Scientist: The target is acidic leucine-rich nuclear phosphoprotein 32 family member A-like, from Paramacrobiotus metropolitanus.

Target sequence: MSLIILTLKEDAWVELSRFQELEKFSAIDCGIRSLLGFPLLPKLRVLVLHDNQLDEFTVLQHTCPELQRLGIANNFVFFPSQLEPLRHLPKLVSLDVEDNDVCNILRFEVYMSRNFRNVKRHVVDFYDSDSDDDTGAN

Starting minibinder: EELSEEELEEELARNAKIEKRARIIIKKIKQYAAEGNEEGLEEAIEIGQGLLKKLNPEVQEDMIEQLKEIIRFGEASLAALLEASQ

A model of the two together, with the target as the first chain:
């Protein structure tokens, strides 16, 4: 089951919690500032949150145990420390942090190679289930 | 007219988001300097320098000047912190 939203309404996380079978979720450019209250989605494998204002991801380690692909391009990730909680996602294999300020820090590539060894950095989108497009800046 | 109304709105939104990022980094430089967090301060300065390249000098001159000033403050604070740690 897959869901795309184009705008974030009040109580969006409460409504999202109804979709316990959800495997893919996309909320691009929705003005999202926080994942506080993000629901437990036990089957969610792909989460696309590009073009928002997110700066913390701690909740995902508790709410998305099956998460494999995370897109957080063009958000408010300034420092490598903001990515630390993502290390606790046991099935994460793809992470898109493109166009975040953290990518401009000299130690960022070393940080990623040391802390996210099994994770490829490449474009993550909602529709890339059938093609191998992993030739990104990695 | 070379930009559609939609394209102009997108450019304004992009500039506003870059400015919001700059305001956040200004606060972080002040915070990390006050906390004595050398690593955080060094990283925040690097980010601020990158944001200077993205701000539009024709319409965001006030933010550019504020960011330049806080980067100079951060660099001086970092030098003092590094000297004190010896």
């Amino acid at each position: 089951m897959s869901l795309i939203i184009l705008t974030l309404k009040e109580d969006a996380w409460v409504e999202l919690s109804r979709f316990q079978e959800l495997e893919k979720f996309s909320a691009i450019d929705c003005g999202i500032r926080s994942l506080l209250g993000f629901p437990l989605l036990p089957k969610l494998r792909v989460l696309v949150l590009h073009d928002n204002q997110l700066d913390e991801f701690t909740v995902l380690q508790h709410t998305c145990p099956e998460l494999q692909r995370l897109g957080i391009a063009n958000n408010f990730v300034f420092f490598p420390s903001q990515l630390e909680p993502l290390r606790h996602l046991p099935k994460l294999v793809s992470l898109d942090v493109e166009d975040n300020d953290v990518c401009n820090i000299l130690r960022f590539e070393v940080y990623m190679s040391r802390n996210f060894r099994n994770v490829k950095r490449h474009v993550v989108d909602f529709y890339d289930s059938d093609s191998d497009d992993d030739t990104g800046a990695n | 007219e070379e930009l559609s109304e939609e394209e102009l709105e997108e450019e304004l939104a992009r500039n506003a988001k870059i400015e919001k990022r700059a305001r956040i980094i200004i606060k972080k430089i002040k915070q990390y300097a006050a906390e004595g967090n050398e690593e955080g301060l060094e990283e925040a300065i690097e980010i601020g320098q990158g944001l200077l390249k993205k701000l539009n000098p024709e319409v965001q001159e006030d933010m550019i000047e504020q960011l330049k000033e806080i980067i100079r403050f951060g660099e001086a604070s970092l030098a003092a912190l590094l000297e004190a740690s010896q």

Colleague: All the structures and binding effects we discuss are computed predictions, not measurements.

Scientist: The first round changes the binder's Ile25 to Val and Leu51 to Tyr. What happens?

Colleague: The pair scores far below the starting design, which stays our reference, the best design so far. Ile25 originally rests against the target's Phe78, while Leu51 only grazes its Asp101. The variant has no reliable bound structure, and the loss can't be assigned to either change alone.

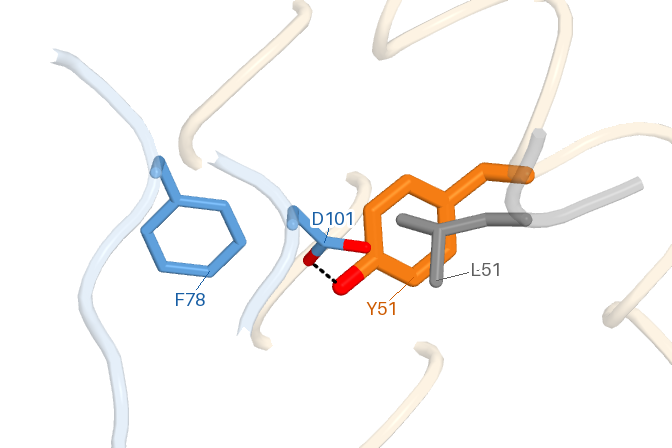
Leu51 to Tyr near Phe78 and Asp101, with the old side chain gray, the new one orange and target residues blue. In every panel, a dashed line is a polar contact in that particular model; the text goes by what most predictions agree on, which may be fewer bonds.

Scientist: What about Ala13 to Lys with Arg21 to Lys, both in the binder's first helix?

Colleague: That is a predicted gain, and it becomes the reference. Ala13 has no lasting contact, whereas Lys13 forms a salt bridge with the target's Asp29. Lys21, like the arginine, lies against the target's Phe76 and Phe78 and pairs with Asp101, which the binder's Lys54 now reaches too. The added charge pairing plausibly helps, though neither change is tested separately.

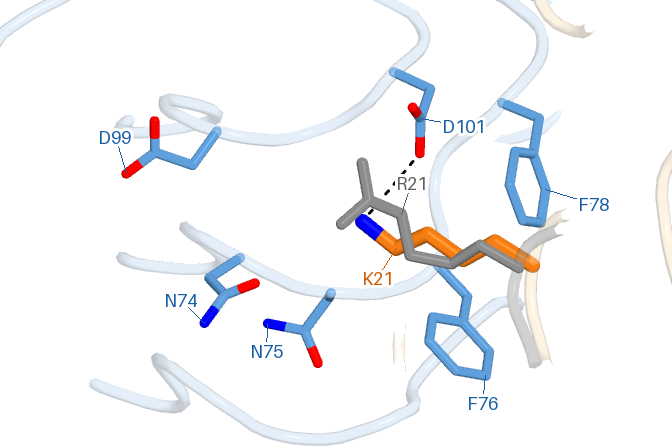
Arg21 to Lys beside the target's Phe76, Phe78 and Asp101.

Scientist: And Leu51 to Ala, in the second helix?

Colleague: It is expected to hurt badly, so the reference stands. The faint touch on the target's Asp101 disappears. Elsewhere, binder Glu46 leaves target Leu106, and Lys21 gains a hydrogen bond to the target backbone at Asn75. These shifts hardly explain so large a loss; leucine may support the binder's own helix packing.

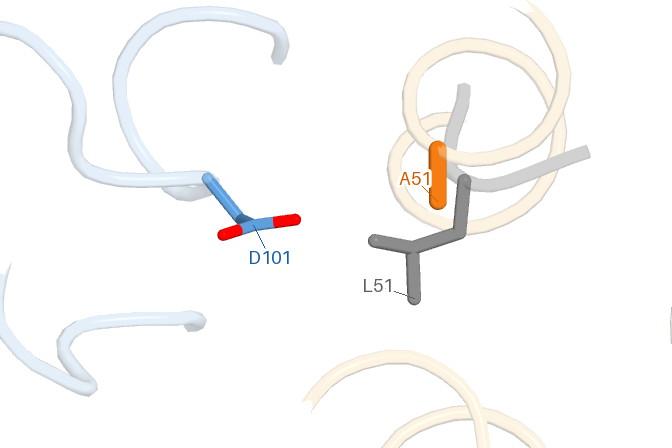
Leu51 to Ala near the target's Asp101.

Scientist: How does Lys21 to Ala fare?

Colleague: Far below the reference, so Lys21 stays. Alanine still meets the target's Phe76 and Phe78 but cannot form the salt bridge with Asp101. Lysine seems suited to this spot because its hydrocarbon stem can lie along aromatic rings while its positive tip reaches the acid.

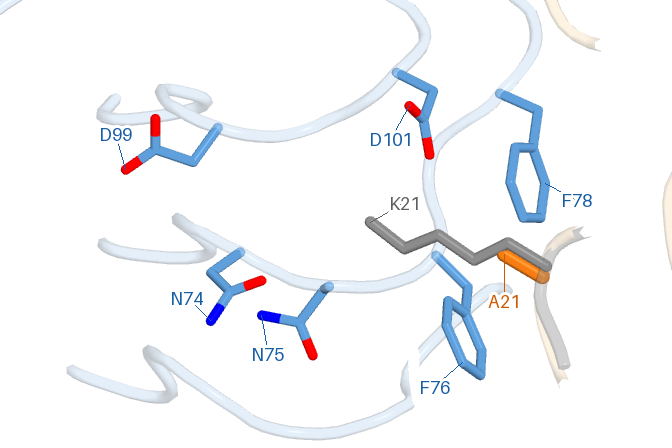
Lys21 to Ala with the target's Phe76, Phe78 and Asp101.

Scientist: Suppose we change Lys20 to Phe and Glu46 to Ala.

Colleague: The predicted effect is strongly negative, and neither is kept. Phe20 retains contact with the target's Phe76 and removes a positive charge near Arg33, but gives up the hydrogen bond to Gln53. Glu46 lies against the target's Ile105 and Leu106, whereas alanine only brushes Asn104 and Ile105. Binder Ile24 also loses Phe76. Either change could be responsible.

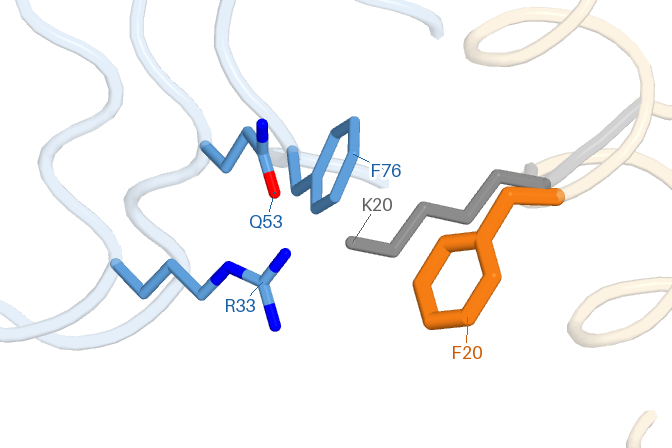
Lys20 to Phe near the target's Arg33, Gln53 and Phe76.

Scientist: What comes of Glu43 to Tyr with Ala44 to Phe?

Colleague: A large predicted loss, so we drop both. In the reference, both positions touch the target's Phe79, and Glu43 also contacts Ile105 and forms a salt bridge with Arg107. The variant yields no dependable pose. Two added rings may crowd this patch, but their effects can't be separated.

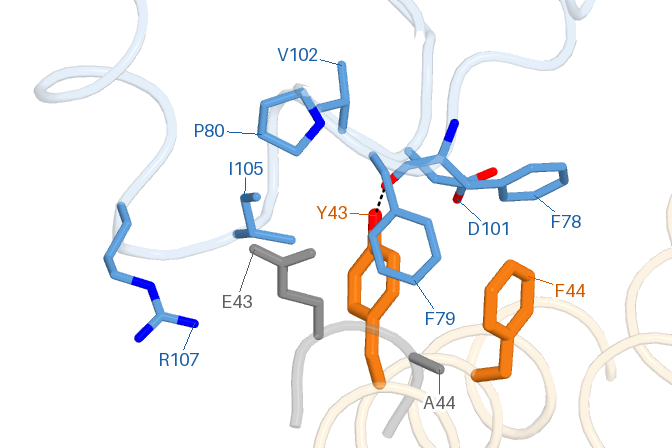
Glu43 to Tyr and Ala44 to Phe around the target's Phe79, Ile105 and Arg107.

Scientist: This round has Lys17 to Gln and Gly40 to Gln.

Colleague: Together they score below the reference and are set aside. Lys17 hydrogen-bonds to the target backbone at Asn52 and Asn74, bonds to the Asn74 side chain and leans on Phe76. The shorter, neutral glutamine only skims that site. Position 40 grazes target Phe79 either way, so I suspect the lost hydrogen bonds, without being able to isolate them.

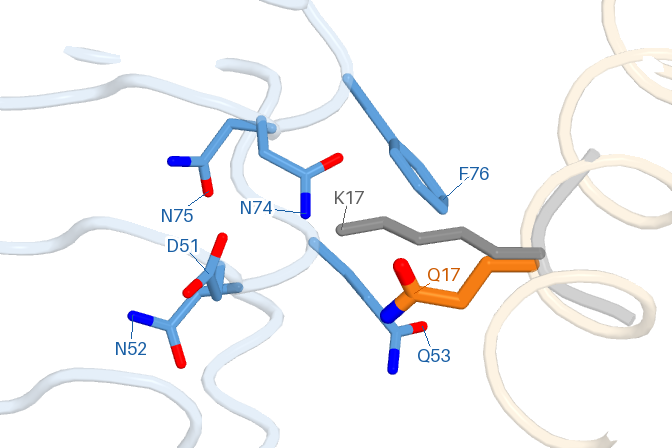
Lys17 to Gln among the target's Asn52, Gln53, Asn74 and Phe76.

Scientist: What does Glu42 to Asp do?

Colleague: The prediction is about level, and we keep Glu42. Neither acid has a persistent target contact. Binder Glu46 slips off target Leu106 at no evident cost.

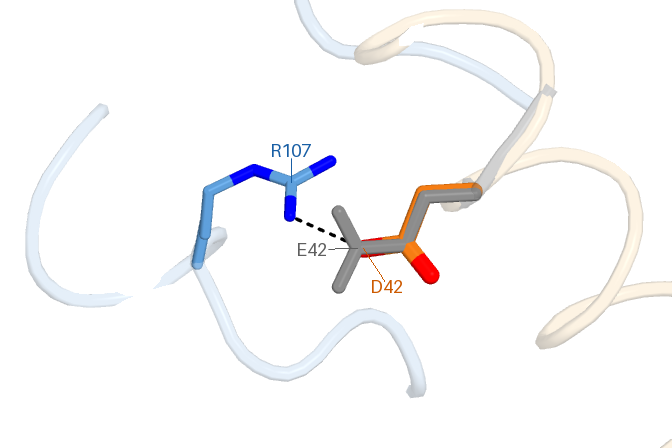
Glu42 to Asp, shown with the target's Arg107.

Scientist: And Lys20 to Glu?

Colleague: It scores above the reference and replaces it. Lys20 puts a positive charge near the target's positive Arg33, while glutamate forms a salt bridge there and still lies against Phe76. Turning repulsion into attraction apparently outweighs losing the hydrogen bond to Gln53. Binder Glu39 also settles against target Arg107.

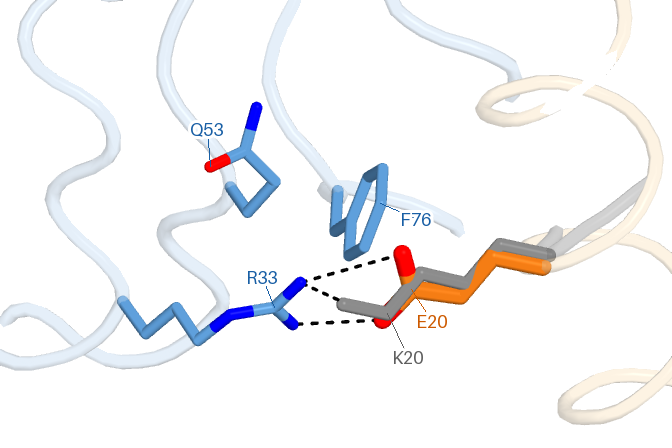
Lys20 to Glu beside the target's Arg33, Gln53 and Phe76.

Scientist: How about Glu42 to Arg?

Colleague: No appreciable effect is predicted, so the reference holds. Position 42 still doesn't engage the target, which probably explains why it accepts either charge. Binder Glu39 stops resting against target Arg107.

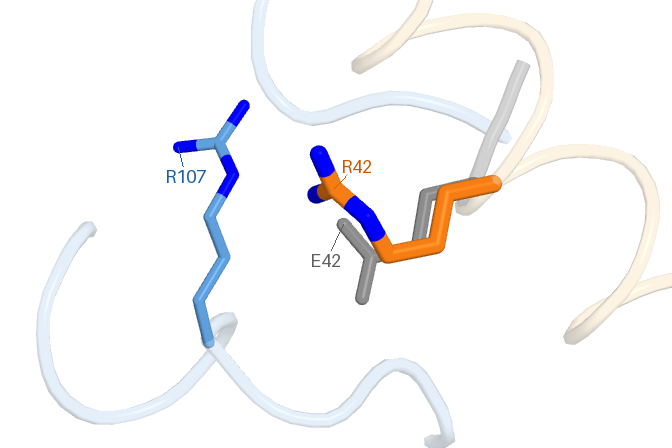
Glu42 to Arg, shown with the target's Arg107.

Scientist: Then Glu39 to Lys?

Colleague: It scores about even with the reference and isn't adopted. Glu39 lies against the target's Arg107 and forms a salt bridge with it, whereas lysine scarcely reaches it. That pairing seems to contribute little.

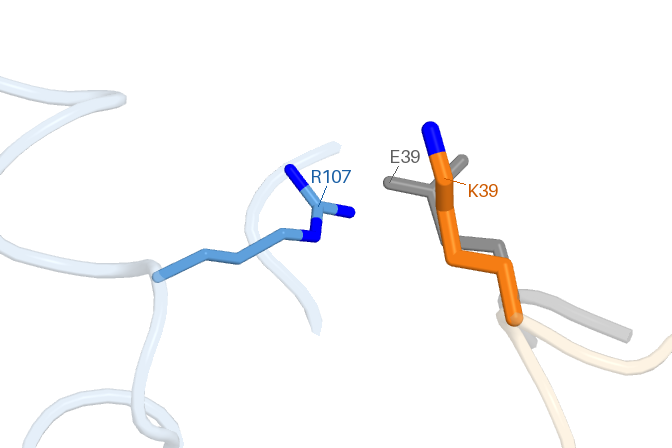
Glu39 to Lys near the target's Arg107.

Scientist: What is the outcome for Ala44 to Leu?

Colleague: It is expected to hurt a great deal, so alanine stays. Both side chains contact the target's Phe79, and binder Glu39 loses its packing against Arg107, as it also does in the neutral Glu42 to Arg round. The contacts leave the loss unexplained. I infer that space is tight here, which would fit the earlier variant containing Phe44.

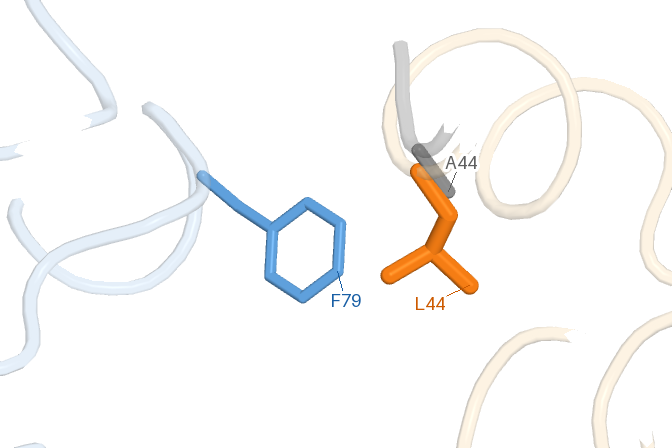
Ala44 to Leu against the target's Phe79.

Scientist: And Glu39 to Asn?

Colleague: The predicted effect is negligible, leaving the reference in place. The neutral asparagine gives up both the packing and the salt bridge with the target's Arg107, again suggesting they are dispensable.

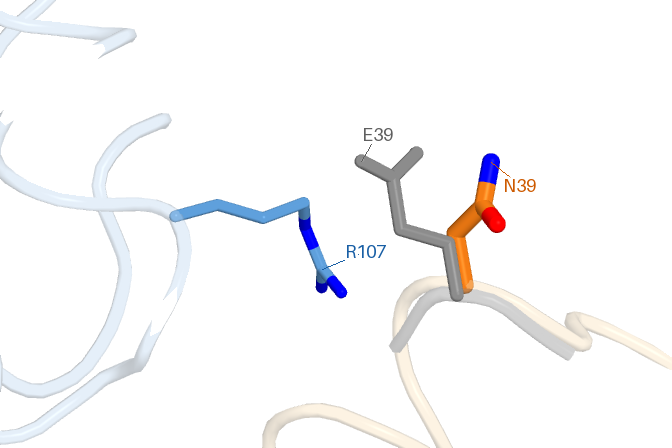
Glu39 to Asn near the target's Arg107.

Scientist: What does Leu51 to Ala do now that the reference carries Glu20?

Colleague: It is a predicted loss, milder than before, and Leu51 stays. Again the light contact with the target's Asp101 goes and Lys21 bonds to the Asn75 backbone. This time binder Glu39 and Glu43 stop lying against target Arg107. Leucine may help position the second helix, though that remains an inference.

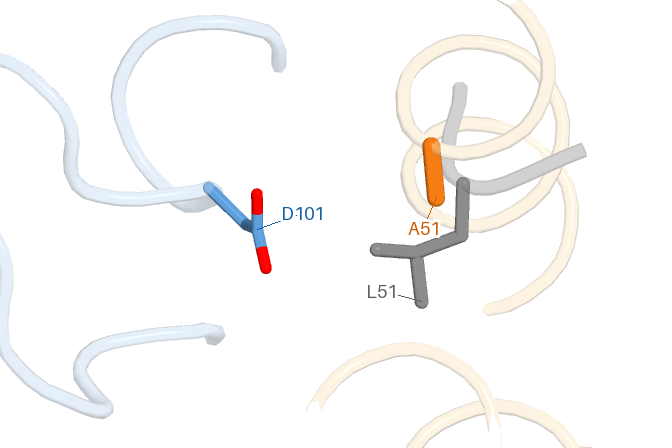
Leu51 to Ala, shown with the target's Asp101.

Scientist: What about Glu39 to Asp?

Colleague: It scores much the same, so Glu39 remains. Aspartate keeps the charge but is shorter and makes no stable contact with the target's Arg107. This position tolerates acidic, basic and neutral side chains.

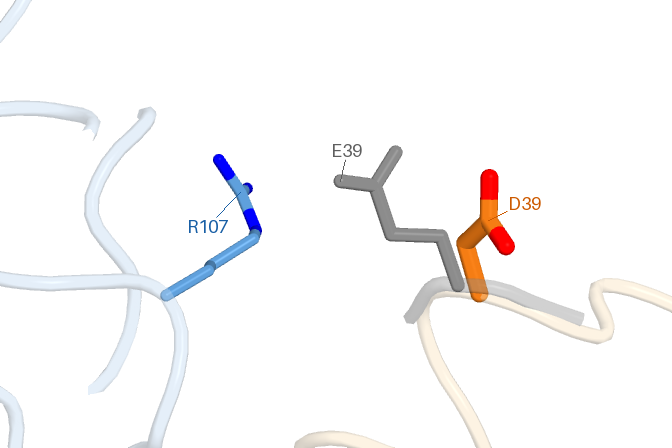
Glu39 to Asp near the target's Arg107.

Scientist: How does Ile47 to Val turn out?

Colleague: It is expected to help, and we carry it forward as the reference. Ile47, on the second helix, contacts the target's Phe78, Phe79, Asp101 and Ile105; valine keeps all but Phe79. A lost contact doesn't itself explain a gain. Perhaps a side chain one carbon smaller, still branched and hydrophobic, lets the helix sit more comfortably.

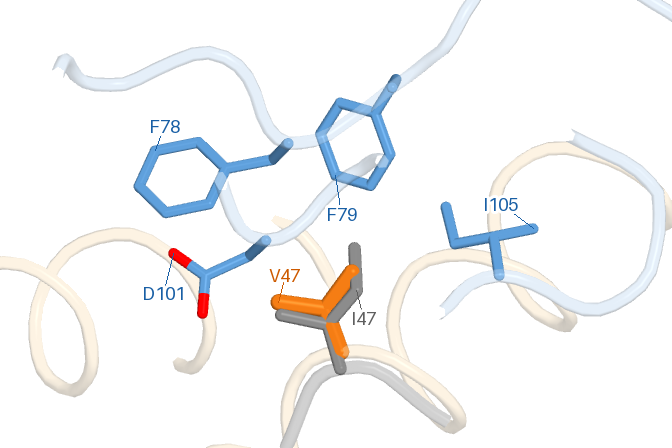
Ile47 to Val among the target's Phe78, Phe79, Asp101 and Ile105.

Scientist: And Glu43 to Arg?

Colleague: The predicted effect is sharply negative, so we retain Glu43. In this reference it rests on the target's Phe79 and Ile105. Arginine keeps Phe79 but trades Ile105 for Pro80, and binder Glu39 loses its salt bridge with Arg107. A larger, positive side chain may be unwelcome near that target arginine, and losing Ile105 may add to the cost.

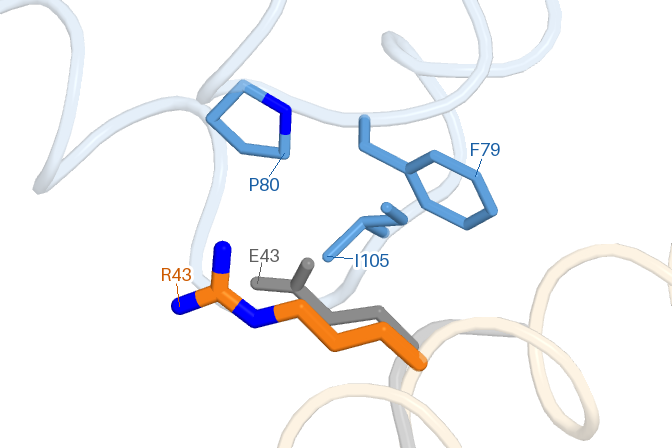
Glu43 to Arg beside the target's Phe79, Pro80 and Ile105.

Scientist: What happens with Glu46 to Lys?

Colleague: It scores below the reference and is discarded. Glu46 lies against the target's Ile105 and hydrogen-bonds to the backbone of Leu106, while lysine merely brushes Asn104. A carboxylate can accept a hydrogen bond from a backbone amide and lysine's charged tip cannot, which may account for the loss.

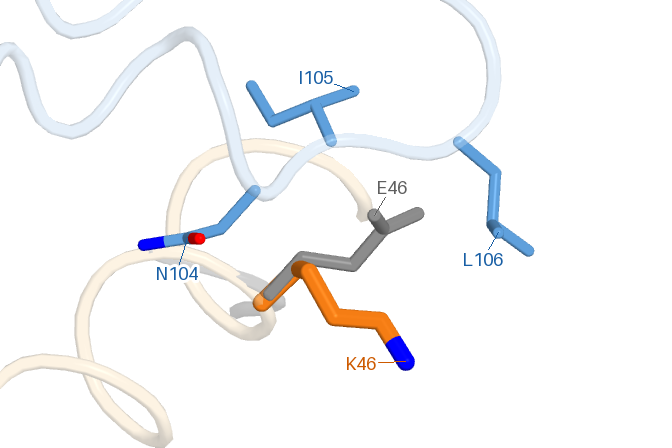
Glu46 to Lys near the target's Asn104, Ile105 and Leu106.

Scientist: And Lys21 to Gly?

Colleague: A large predicted loss, and the reference is unchanged. No trustworthy pose emerges. Glycine has no side chain to cover the target's Phe76 and Phe78 or reach Asp101, and it may also loosen the helix. As with alanine, the result suggests a need for length and positive charge.

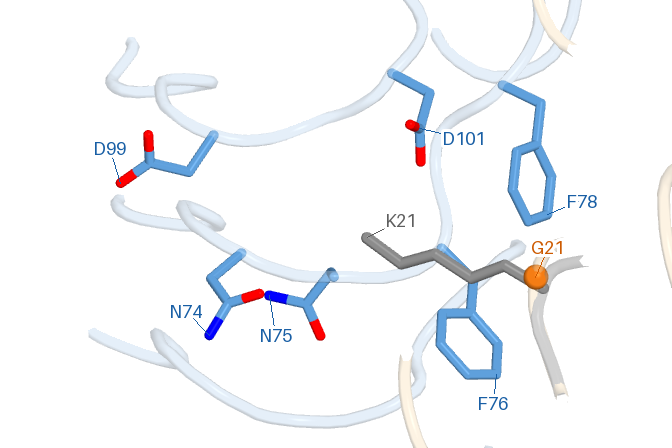
Lys21 to Gly, laid onto the reference pose, with the target's Phe76, Phe78 and Asp101.

Scientist: Which design is best overall?

Colleague: The one combining Ala13 to Lys, Lys20 to Glu, Arg21 to Lys and Ile47 to Val. It scores far above the start, and its interface is predicted with confidence.

Final sequence: EELSEEELEEELKRNAKIEEKARIIIKKIKQYAAEGNEEGLEEAIEVGQGLLKKLNPEVQEDMIEQLKEIIRFGEASLAALLEASQ

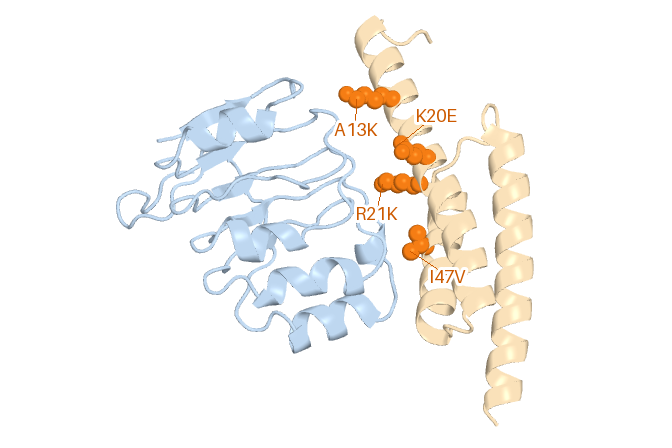
The whole final complex, with the target pale blue, the binder pale orange and side chains that differ from the start as orange spheres.

Scientist: So what does this target want from a binder?

Colleague: The predictions favor two helices covering the target's Phe76, Phe78, Phe79 and Ile105. The first supplies hydrophobic Ile24 and Ile25, along with Lys28 and Tyr32 against Phe79. On the second, they favor a small Ala44, a compact Val47 and, despite its faint target contact, Leu51.

Around that patch they favor matched charges: binder Lys21 and Lys54 at target Asp101, Glu20 at Arg33, and probably Lys13 at Asp29. They also favor keeping the hydrogen bonds from Lys17 to Asn52 and Asn74, and glutamates at 43 and 46 by the target's Ile105 and Leu106. Binder positions 39 and 42 appear permissive. The changes predicted to be worth avoiding are a very small residue at 21, extra bulk at 44, alanine at 51, and positive charge at 20, 43 or 46.